# Shaping a minibinder for a Bacteroidota nitroreductase

A phenylalanine on a target loop sits at the heart of this site, its ring surrounded by a surface rich in arginine and lysine. The target is a putative NAD(P)H nitroreductase from Bacteroidota, possibly one domain of it, and the binder is a helical protein of 85 residues. Every structure and binding outcome here was computed, not measured.

Target sequence: MNKQDITELIKSRRSIFPRQYSGEKIADEIVAEMLETANWAPTHKYTEPWRFKVFRGEALEKLVGFQKQLYIANTPAEEIKDAKLKVFDETPLQTSHIIAIVMHRNPIVPEMEEIASVAMAVQNLWLTVSAYGYGGYWSTGNGTFSAAMHQWLQLDENHQLMGFFYIGVPAEPLQQGRRRPMDEKVQWM

Starting binder: MNTELATEAEAIKALDAFEKFAAEYAEGSEEKKERIEKVLSMIYFAGEIDKDVLEALEAFAESGGDAEEKLAELEDAVDVQFQNQ

Co-folded model of the target and the binder:
Amino acid sequence: MNKQDITELIKSRRSIFPRQYSGEKIADEIVAEMLETANWAPTHKYTEPWRFKVFRGEALEKLVGFQKQLYIANTPAEEIKDAKLKVFDETPLQTSHIIAIVMHRNPIVPEMEEIASVAMAVQNLWLTVSAYGYGGYWSTGNGTFSAAMHQWLQLDENHQLMGFFYIGVPAEPLQQGRRRPMDEKVQWM
Amino acid sequence: MNTELATEAEAIKALDAFEKFAAEYAEGSEEKKERIEKVLSMIYFAGEIDKDVLEALEAFAESGGDAEEKLAELEDAVDVQFQNQ
């Protein structure tokens, strides 16, 4: 793989939301192949802090159903949006897999370094998802950081949910991304 | 591009006005209904909007004879915000 190929892959990665998925399901063994690349992120003192809970089928439906229940429980009745309820109802039909991104904390390493390591693992996964022609999205909304979600996922005190990674088959053409120029972000010393 | 996020209060107000106008605008047209539903689905799934999307929501809700132009501009703003991530 030449330098241009890897550069173009990295630039082409986009957030692709469940509404943009076709509903086609990706085989579990393909998802496992893509997840293997997350295991090659850098890690300090070999803590390897990334953990993944993979949801599909009925389990995926139950997870999104729980997210919907949290939205309803935490939103005054007069502020509940029917369009958002519809999003929860449609997401399981659109999405192939949802992966709970979990950090296992080892106190011998500063928390910031383990957070960064998990984020690098998720980026490896995301680049691989893009390379396979699939869509991905890392979500931290809808009660992700609540005590209720932590308990529902059966996480203990040494684990922190970092978000949910959605995976699906795109049904729409991808658009080119944009970034501001690097000259304001780089200082050569 | 204005990537600053709208406040929750601004977003709620703009979306309420948008949904009321959009219901009238799309009446009798499945094509228009699908476009409106896609915009709302993207926004409500993400749970946030930037100031460009906020302004486009407001411009569509306040439009008259240029409503189709304003809807197209809103669709573009949504694509920019959410496909640039």
């Amino acid at each position: 793989m030449n330098k241009q190929d890897i550069t173009e892959l990295i630039k082409s990665r986009r957030s692709i939301f469940p509404r943009q998925y076709s509903g086609e399901k990706i085989a579990d063994e393909i998802v496992a192949e893509m997840l293997e690349t997350a295991n090659w992120a850098p890690t300090h003192k070999y803590t390897e802090p990334w953990r993944f809970k993979v949801f599909r089928g009925e389990a995926l439906e139950k997870l999104v159903g729980f997210q919907k229940q949290l939205y309803i429980a935490n939103t005054p009745a007069e502020e509940i949006k029917d369009a958002k309820l519809k999003v929860f109802d449609e997401t399981p039909l659109q999405t192939s897999h949802i992966i709970a991104i979990v950090m296992h904390r080892n106190p011998i390493v500063p928390e910031m370094e383990e957070i960064a390591s998990v984020a690098m693992a998720v980026q490896n996964l995301w680049l691989t998802v893009s390379a396979y022609g699939y869509g991905g999205y890392w979500s931290t909304g809808n009660g992700t950081f609540s005590a209720a979600m932590h308990q529902w996922l059966q996480l203990d005190e040494n684990h922190q949910l970092m978000g949910f990674f959605y995976i699906g088959v795109p049904a729409e053409p991808l658009q080119q991304g944009r970034r501001r120029p690097m000259d304001e972000k780089v200082q050569w010393m | 591009m204005n990537t600053e996020l709208a406040t929750e209060a601004e977003a709620i107000k703009a979306l309420d006005a948008f949904e009321k106008f959009a219901a009238e605008y799309a009446e009798g047209s499945e094509e228009k209904k699908e476009r409106i539903e896609k915009v709302l689905s993207m926004i409500y799934f993400a749970g946030e909007i930037d100031k460009d999307v906020l302004e486009a929501l407001e411009a569509f809700a306040e439009s008259g004879g240029d409503a189709e132009e304003k809807l197209a501009e809103l669709e573009d703003a949504v694509d920019v915000q959410f496909q640039n991530q």

Each variant was built on the current lead and compared with it. Mutated residues always belong to the binder, and the partners they touch belong to the target.

## Helix 2 and the target's Arg19

The first variant put leucine in place of Asp16, which formed a salt bridge with Lys81, and glutamate in place of Ser41, which lay against Arg19. The binder bearing both was predicted to fall far short of the starting design. It could not be placed reliably on the target. A lost charge pair or crowding at position 41 could have been responsible.

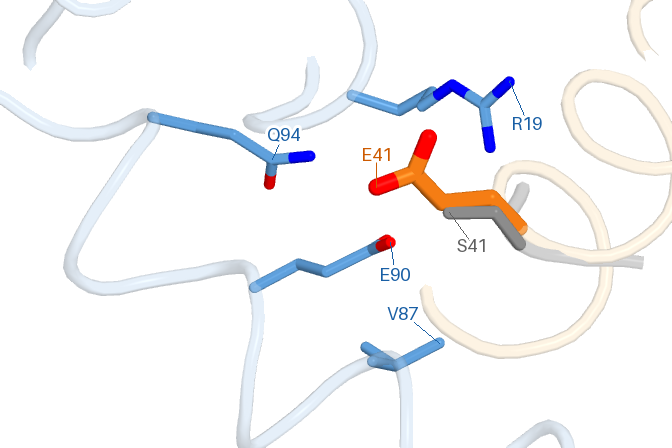
Glutamate in place of Ser41, overlaid on the earlier pose near Arg19, Val87 and Glu90, with the old side chain gray, the new one orange and target residues blue. Each close-up shows one of several predicted models, with close polar atoms joined by dashes; only those that persist from model to model count as bonds in the text.

Next came aspartate in place of Glu37, which had a salt bridge to Lys86 and a backbone hydrogen bond to Arg19. After this mutation, the binder was predicted to hold the target more tightly, and it became the current lead. Asp37 paired with both Arg19 and Lys86, while the binder's Gln83 gained hydrogen bonds to the target's Ser15. The shorter acid probably sat better between the positive charges, despite the target's nearby Glu90.

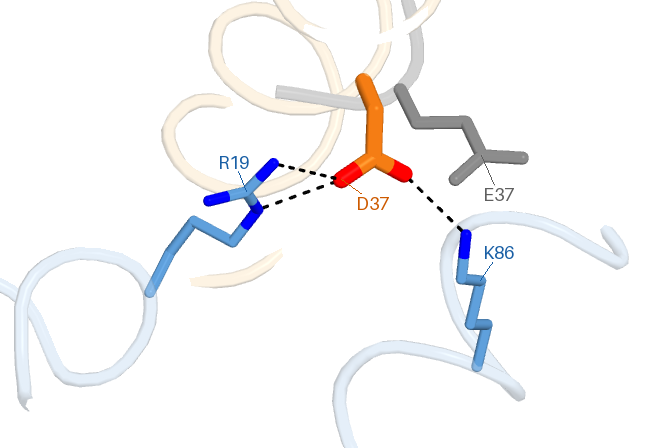
Aspartate in place of Glu37, with the target's Arg19 and Lys86.

## The binder's C-terminal end and helix 2

Leucine was tried in place of Gln83, together with aspartate in place of Asn84. The glutamine had hydrogen-bonded to Arg14, Ser15 and Gln20, and the asparagine to Arg178 and Arg179. In this binder, the pair reduced predicted binding. Leu83 met Phe17 and Asp84 paired with Arg178, but the binder's Asp79 lost its salt bridges. The new acid may have competed with it for arginine.

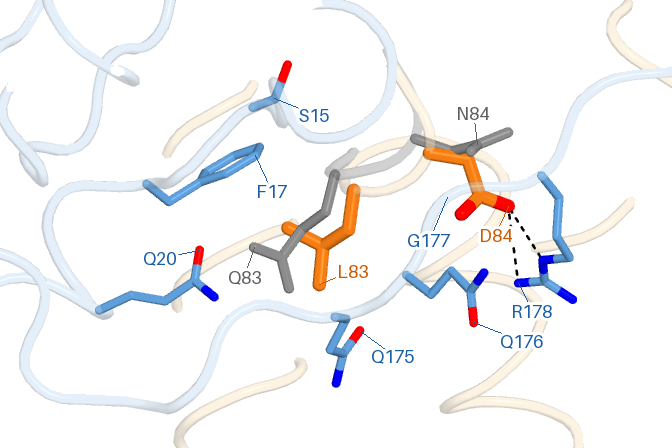
Leucine in place of Gln83 and aspartate in place of Asn84, with target residues including Ser15, Phe17, Gln20 and Arg178.

Another variant had glutamine in place of both Phe45 and Asp79, and serine in place of Gln85. Phe45 had nestled among Phe17, Pro18, Val87, Tyr137 and Tyr166. Asp79 had paired with Arg14 and Arg178, and Gln85's backbone had bonded to Arg13 and Ser15. This binder underperformed the current lead in the prediction. Gln45 no longer reached Tyr166, Gln79 turned to Gln175, and Ser85 kept only the Arg13 bond. Both the lost ring and the lost charge were plausible costs.

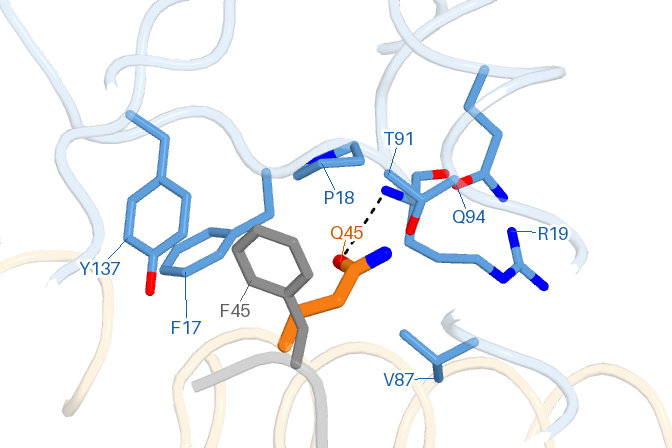
Glutamine in place of Phe45, with target residues including Phe17, Pro18, Val87 and Tyr137.

Glycine then went in place of Asp37, the partner of Arg19 and Lys86, and leucine in place of Ser41, which rested on Arg19. With these mutations, the modelled grip was far looser than the current lead's. No dependable binding arrangement emerged. Glycine removed the charge and tends to destabilize helices, while leucine may have been too bulky.

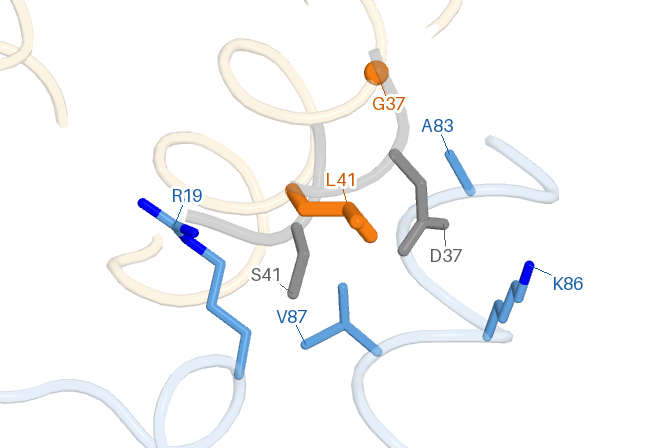
Glycine in place of Asp37 and leucine in place of Ser41, with the target's Arg19, Ala83, Lys86 and Val87.

The next variant carried leucine in place of Tyr44, arginine in place of Phe45 and alanine in place of Gly47. Tyr44 had covered Lys81, Ala83 and Lys84, Phe45 had filled the pocket by Phe17, and Gly47 had only grazed Lys84. Together they sharply reduced predicted binding, leaving the binder's position uncertain. A positive charge probably suited that largely hydrophobic pocket poorly, though its effect was not isolated.

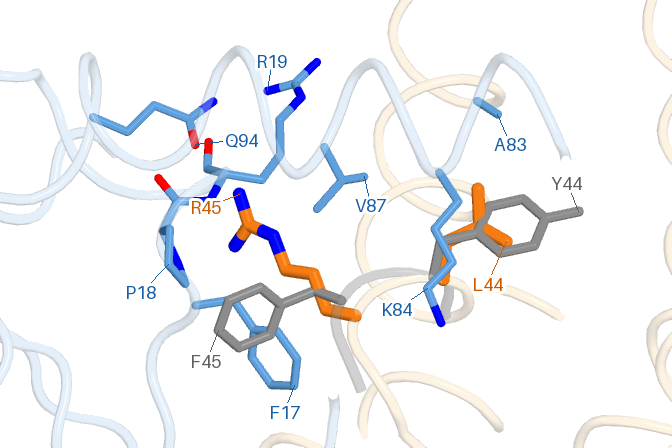
Leucine in place of Tyr44 and arginine in place of Phe45, overlaid on the earlier pose near Phe17, Pro18, Lys84 and Val87.

## The target's arginine-rich loops and Lys86

Aspartate in place of Asn84, the hydrogen-bonding partner of Arg178 and Arg179, was now tested alone. The binder bearing it was predicted to underperform the current lead. Asp84 gained salt bridges to Arg14 and Arg178 but lost the side-chain hydrogen bond to Arg179. The contacts did not fully explain the result, although the neutral amide may have fitted this loop better.

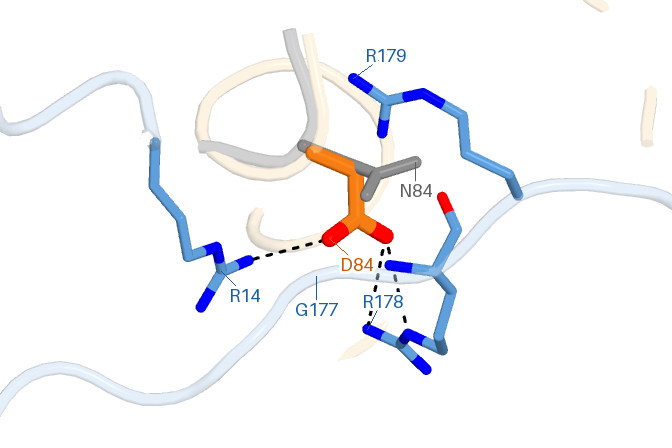
Aspartate in place of Asn84, with the target's Arg14, Gly177, Arg178 and Arg179.

Proline in place of Asp79 came with valine in place of Gln85. Asp79 had bridged Arg14 and Arg178, while Gln85's backbone had engaged Arg13 and Ser15. Afterwards, the binder was expected to hold on far more loosely. Pro79 touched only Gln175, Val85 shifted to Arg14 and Ser15, and the binder's Asp76 lost its salt bridge to Arg178. Proline may have distorted helix 4 as well as removing a charge.

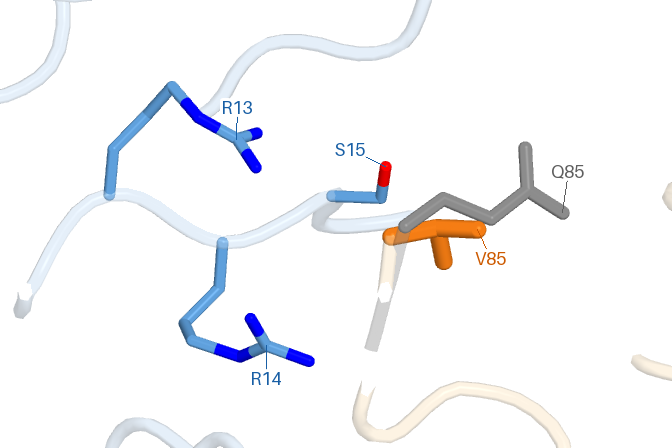
Valine in place of Gln85, with the target's Arg13, Arg14 and Ser15.

Tyrosine in place of Asp37 was combined with lysine in place of Gln83. The old residues had supplied salt bridges to Arg19 and Lys86, and hydrogen bonds to Arg14, Ser15 and Gln20, respectively. This combination greatly weakened computed binding. Tyr37 spread across the target's Ala83, Lys86, Val87 and Glu90, and Lys83 touched only Gln175. The added surface apparently could not repay the lost polar contacts.

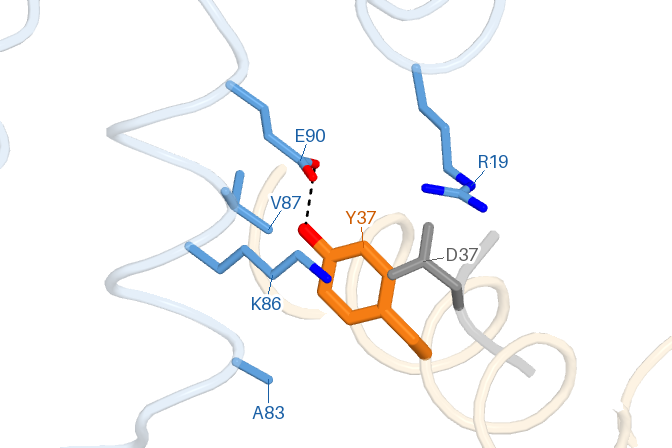
Tyrosine in place of Asp37, with the target's Arg19, Ala83, Lys86, Val87 and Glu90.

## The rims near the target's Lys81 and Arg178

Glutamate was put in place of Tyr44, which lay over Lys81, Ala83 and Lys84, and isoleucine in place of Phe82, which touched Phe17. The resulting binder fell below the current lead in predicted binding. Ile82 still met Phe17, and Glu44 paired with Lys81, but the binder's Asp16 lost that same lysine and its Asp37 lost the salt bridge to Arg19. The new acid seemed to take over an existing charge pair at the expense of an aromatic surface.

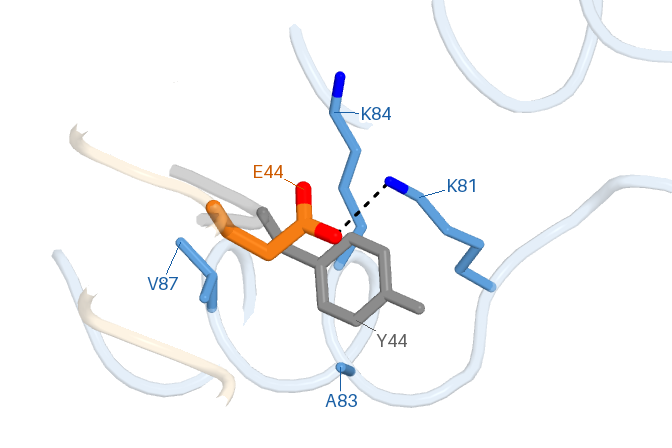
Glutamate in place of Tyr44, with the target's Lys81, Ala83, Lys84 and Val87.

Phenylalanine in place of Ile12 was paired with tyrosine in place of Val80. The old side chains had merely brushed Glu79 and Arg178, respectively. After these mutations, the binder was predicted to hold on more tightly, and it became the current lead. Phe12 lay against Glu79 and Lys81, and Tyr80 against Arg178. Flat rings can cover long charged side chains, which probably helped, though neither was tested alone.

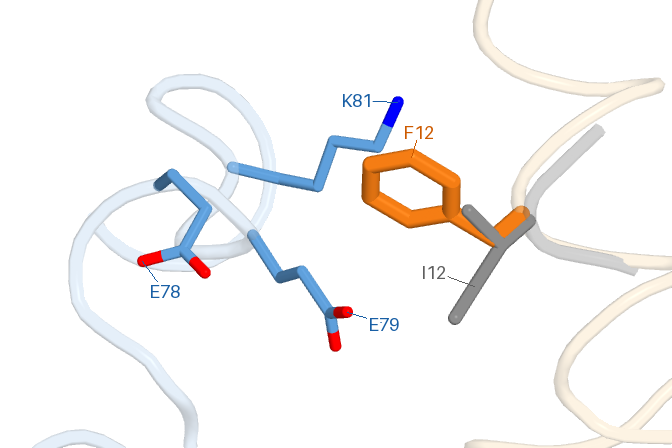
Phenylalanine in place of Ile12, with the target's Glu78, Glu79 and Lys81.

## The surface around the target's Phe17

The following variant had aspartate in place of Glu31, phenylalanine in place of Lys38 and leucine in place of Gln83. Glu31 had no lasting target contact, Lys38 had touched Arg19 and Gln20 and paired with Glu172, and Gln83 had bonded to Ser15 and Gln20. In this binder, the mutations boosted predicted binding, and all were carried forward in the current lead.

Asp31 likewise had no steady partner. Phe38 and Leu83 both reached Phe17 and Gln20, Leu83 kept a backbone bond to Ser15, and the binder's Met42 gained contact with Tyr137. A hydrophobic cluster around Phe17 likely outweighed the lost salt bridge. Leu83 had earlier appeared in a weaker-predicted variant, but alongside Asp84, which was unfavorable by itself.

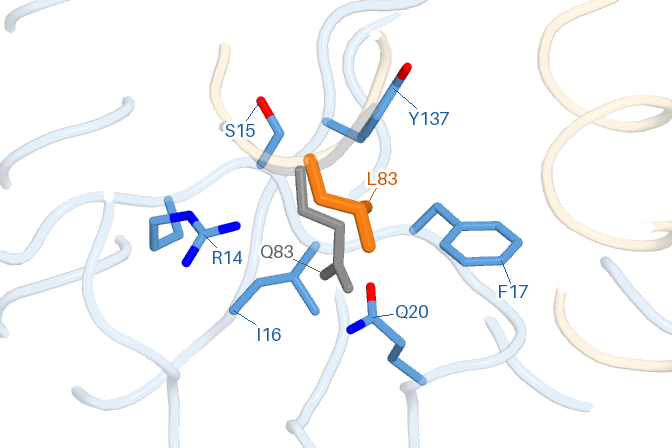
Leucine in place of Gln83, with target residues including Arg14, Ser15, Phe17 and Gln20.

Phenylalanine was then tried in place of Met42, which touched Phe17 and Tyr137. The binder bearing it was predicted to trail the current lead by a wide margin. Phe42 met Phe17 and Gln20 but not Tyr137, and the binder's Phe38 and Ser41 both lost contact with Phe17. The rigid ring probably crowded a space that flexible methionine had fitted.

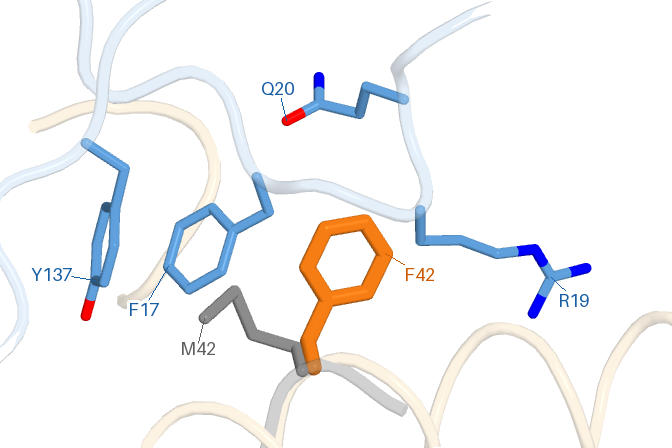
Phenylalanine in place of Met42, with the target's Phe17, Arg19, Gln20 and Tyr137.

Serine in place of Asp16, the partner of Lys81, came with tyrosine in place of Phe38, which lay against Phe17, Arg19 and Gln20. After these changes, the predicted hold was far looser, and no trustworthy bound arrangement was found. Either the missing salt bridge or an awkwardly buried hydroxyl could have been the cause.

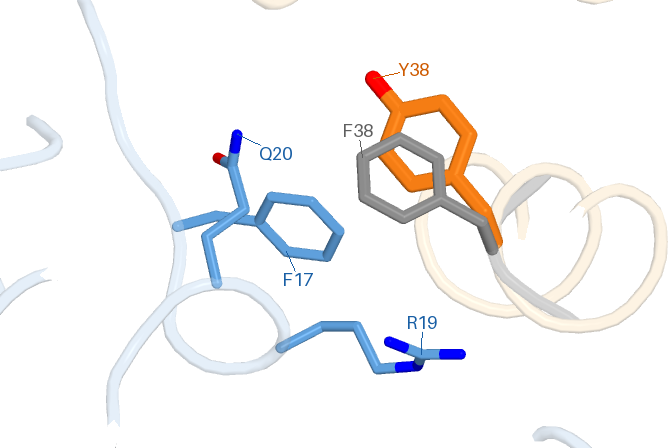
Tyrosine in place of Phe38, overlaid on the earlier pose with the target's Phe17, Arg19 and Gln20.

Lysine went in place of Leu83, which touched Phe17 and Gln20 and made backbone bonds to Arg14 and Ser15. This mutation reduced predicted binding. Lys83 retained only Gln20, while the binder's Phe38 and Ser41 lost Phe17 and its Met42 lost Tyr137. A positive charge near the target's arginines probably unsettled the cluster.

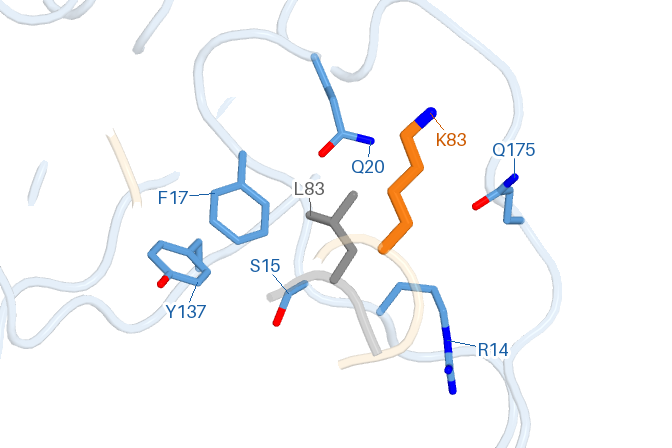
Lysine in place of Leu83, with target residues including Arg14, Ser15, Phe17 and Gln20.

## The whole interface

The best design carried Phe12, Asp31, Asp37, Phe38, Tyr80 and Leu83. It was predicted to bind far better than the starting binder, with a confidently modelled interface.

Final binder: MNTELATEAEAFKALDAFEKFAAEYAEGSEDKKERIDFVLSMIYFAGEIDKDVLEALEAFAESGGDAEEKLAELEDAVDYQFLNQ

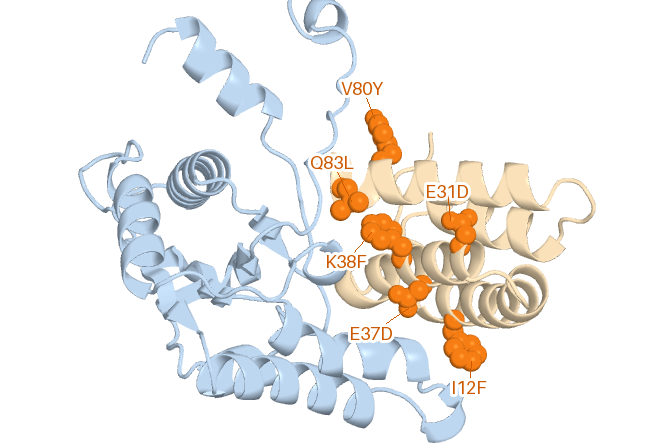
The final complex, with the target pale blue, the binder pale orange and side chains that differ from the start as orange spheres.

The predictions favored a snug hydrophobic cluster around the target's Phe17, supplied by the binder's Phe38, Met42, Phe45 and Leu83. Around it they favored binder acids facing target bases: Asp16 at Lys81, Glu34 at Arg19, the short Asp37 between Arg19 and Lys86, Asp76 at Arg178, and Asp79 at Arg14 and Arg178. Rings at binder positions 12, 44 and 80 covered the long charged side chains of the rim, while small Ser41 and neutral Asn84 stayed in place.

Single mutations argued against phenylalanine at binder position 42, lysine at 83 and aspartate at 84. With less certainty, combined mutations argued against enlarging Ser41, putting proline in helix 4, removing the acids at 16, 37 or 79, and giving up the rings at 44 and 45.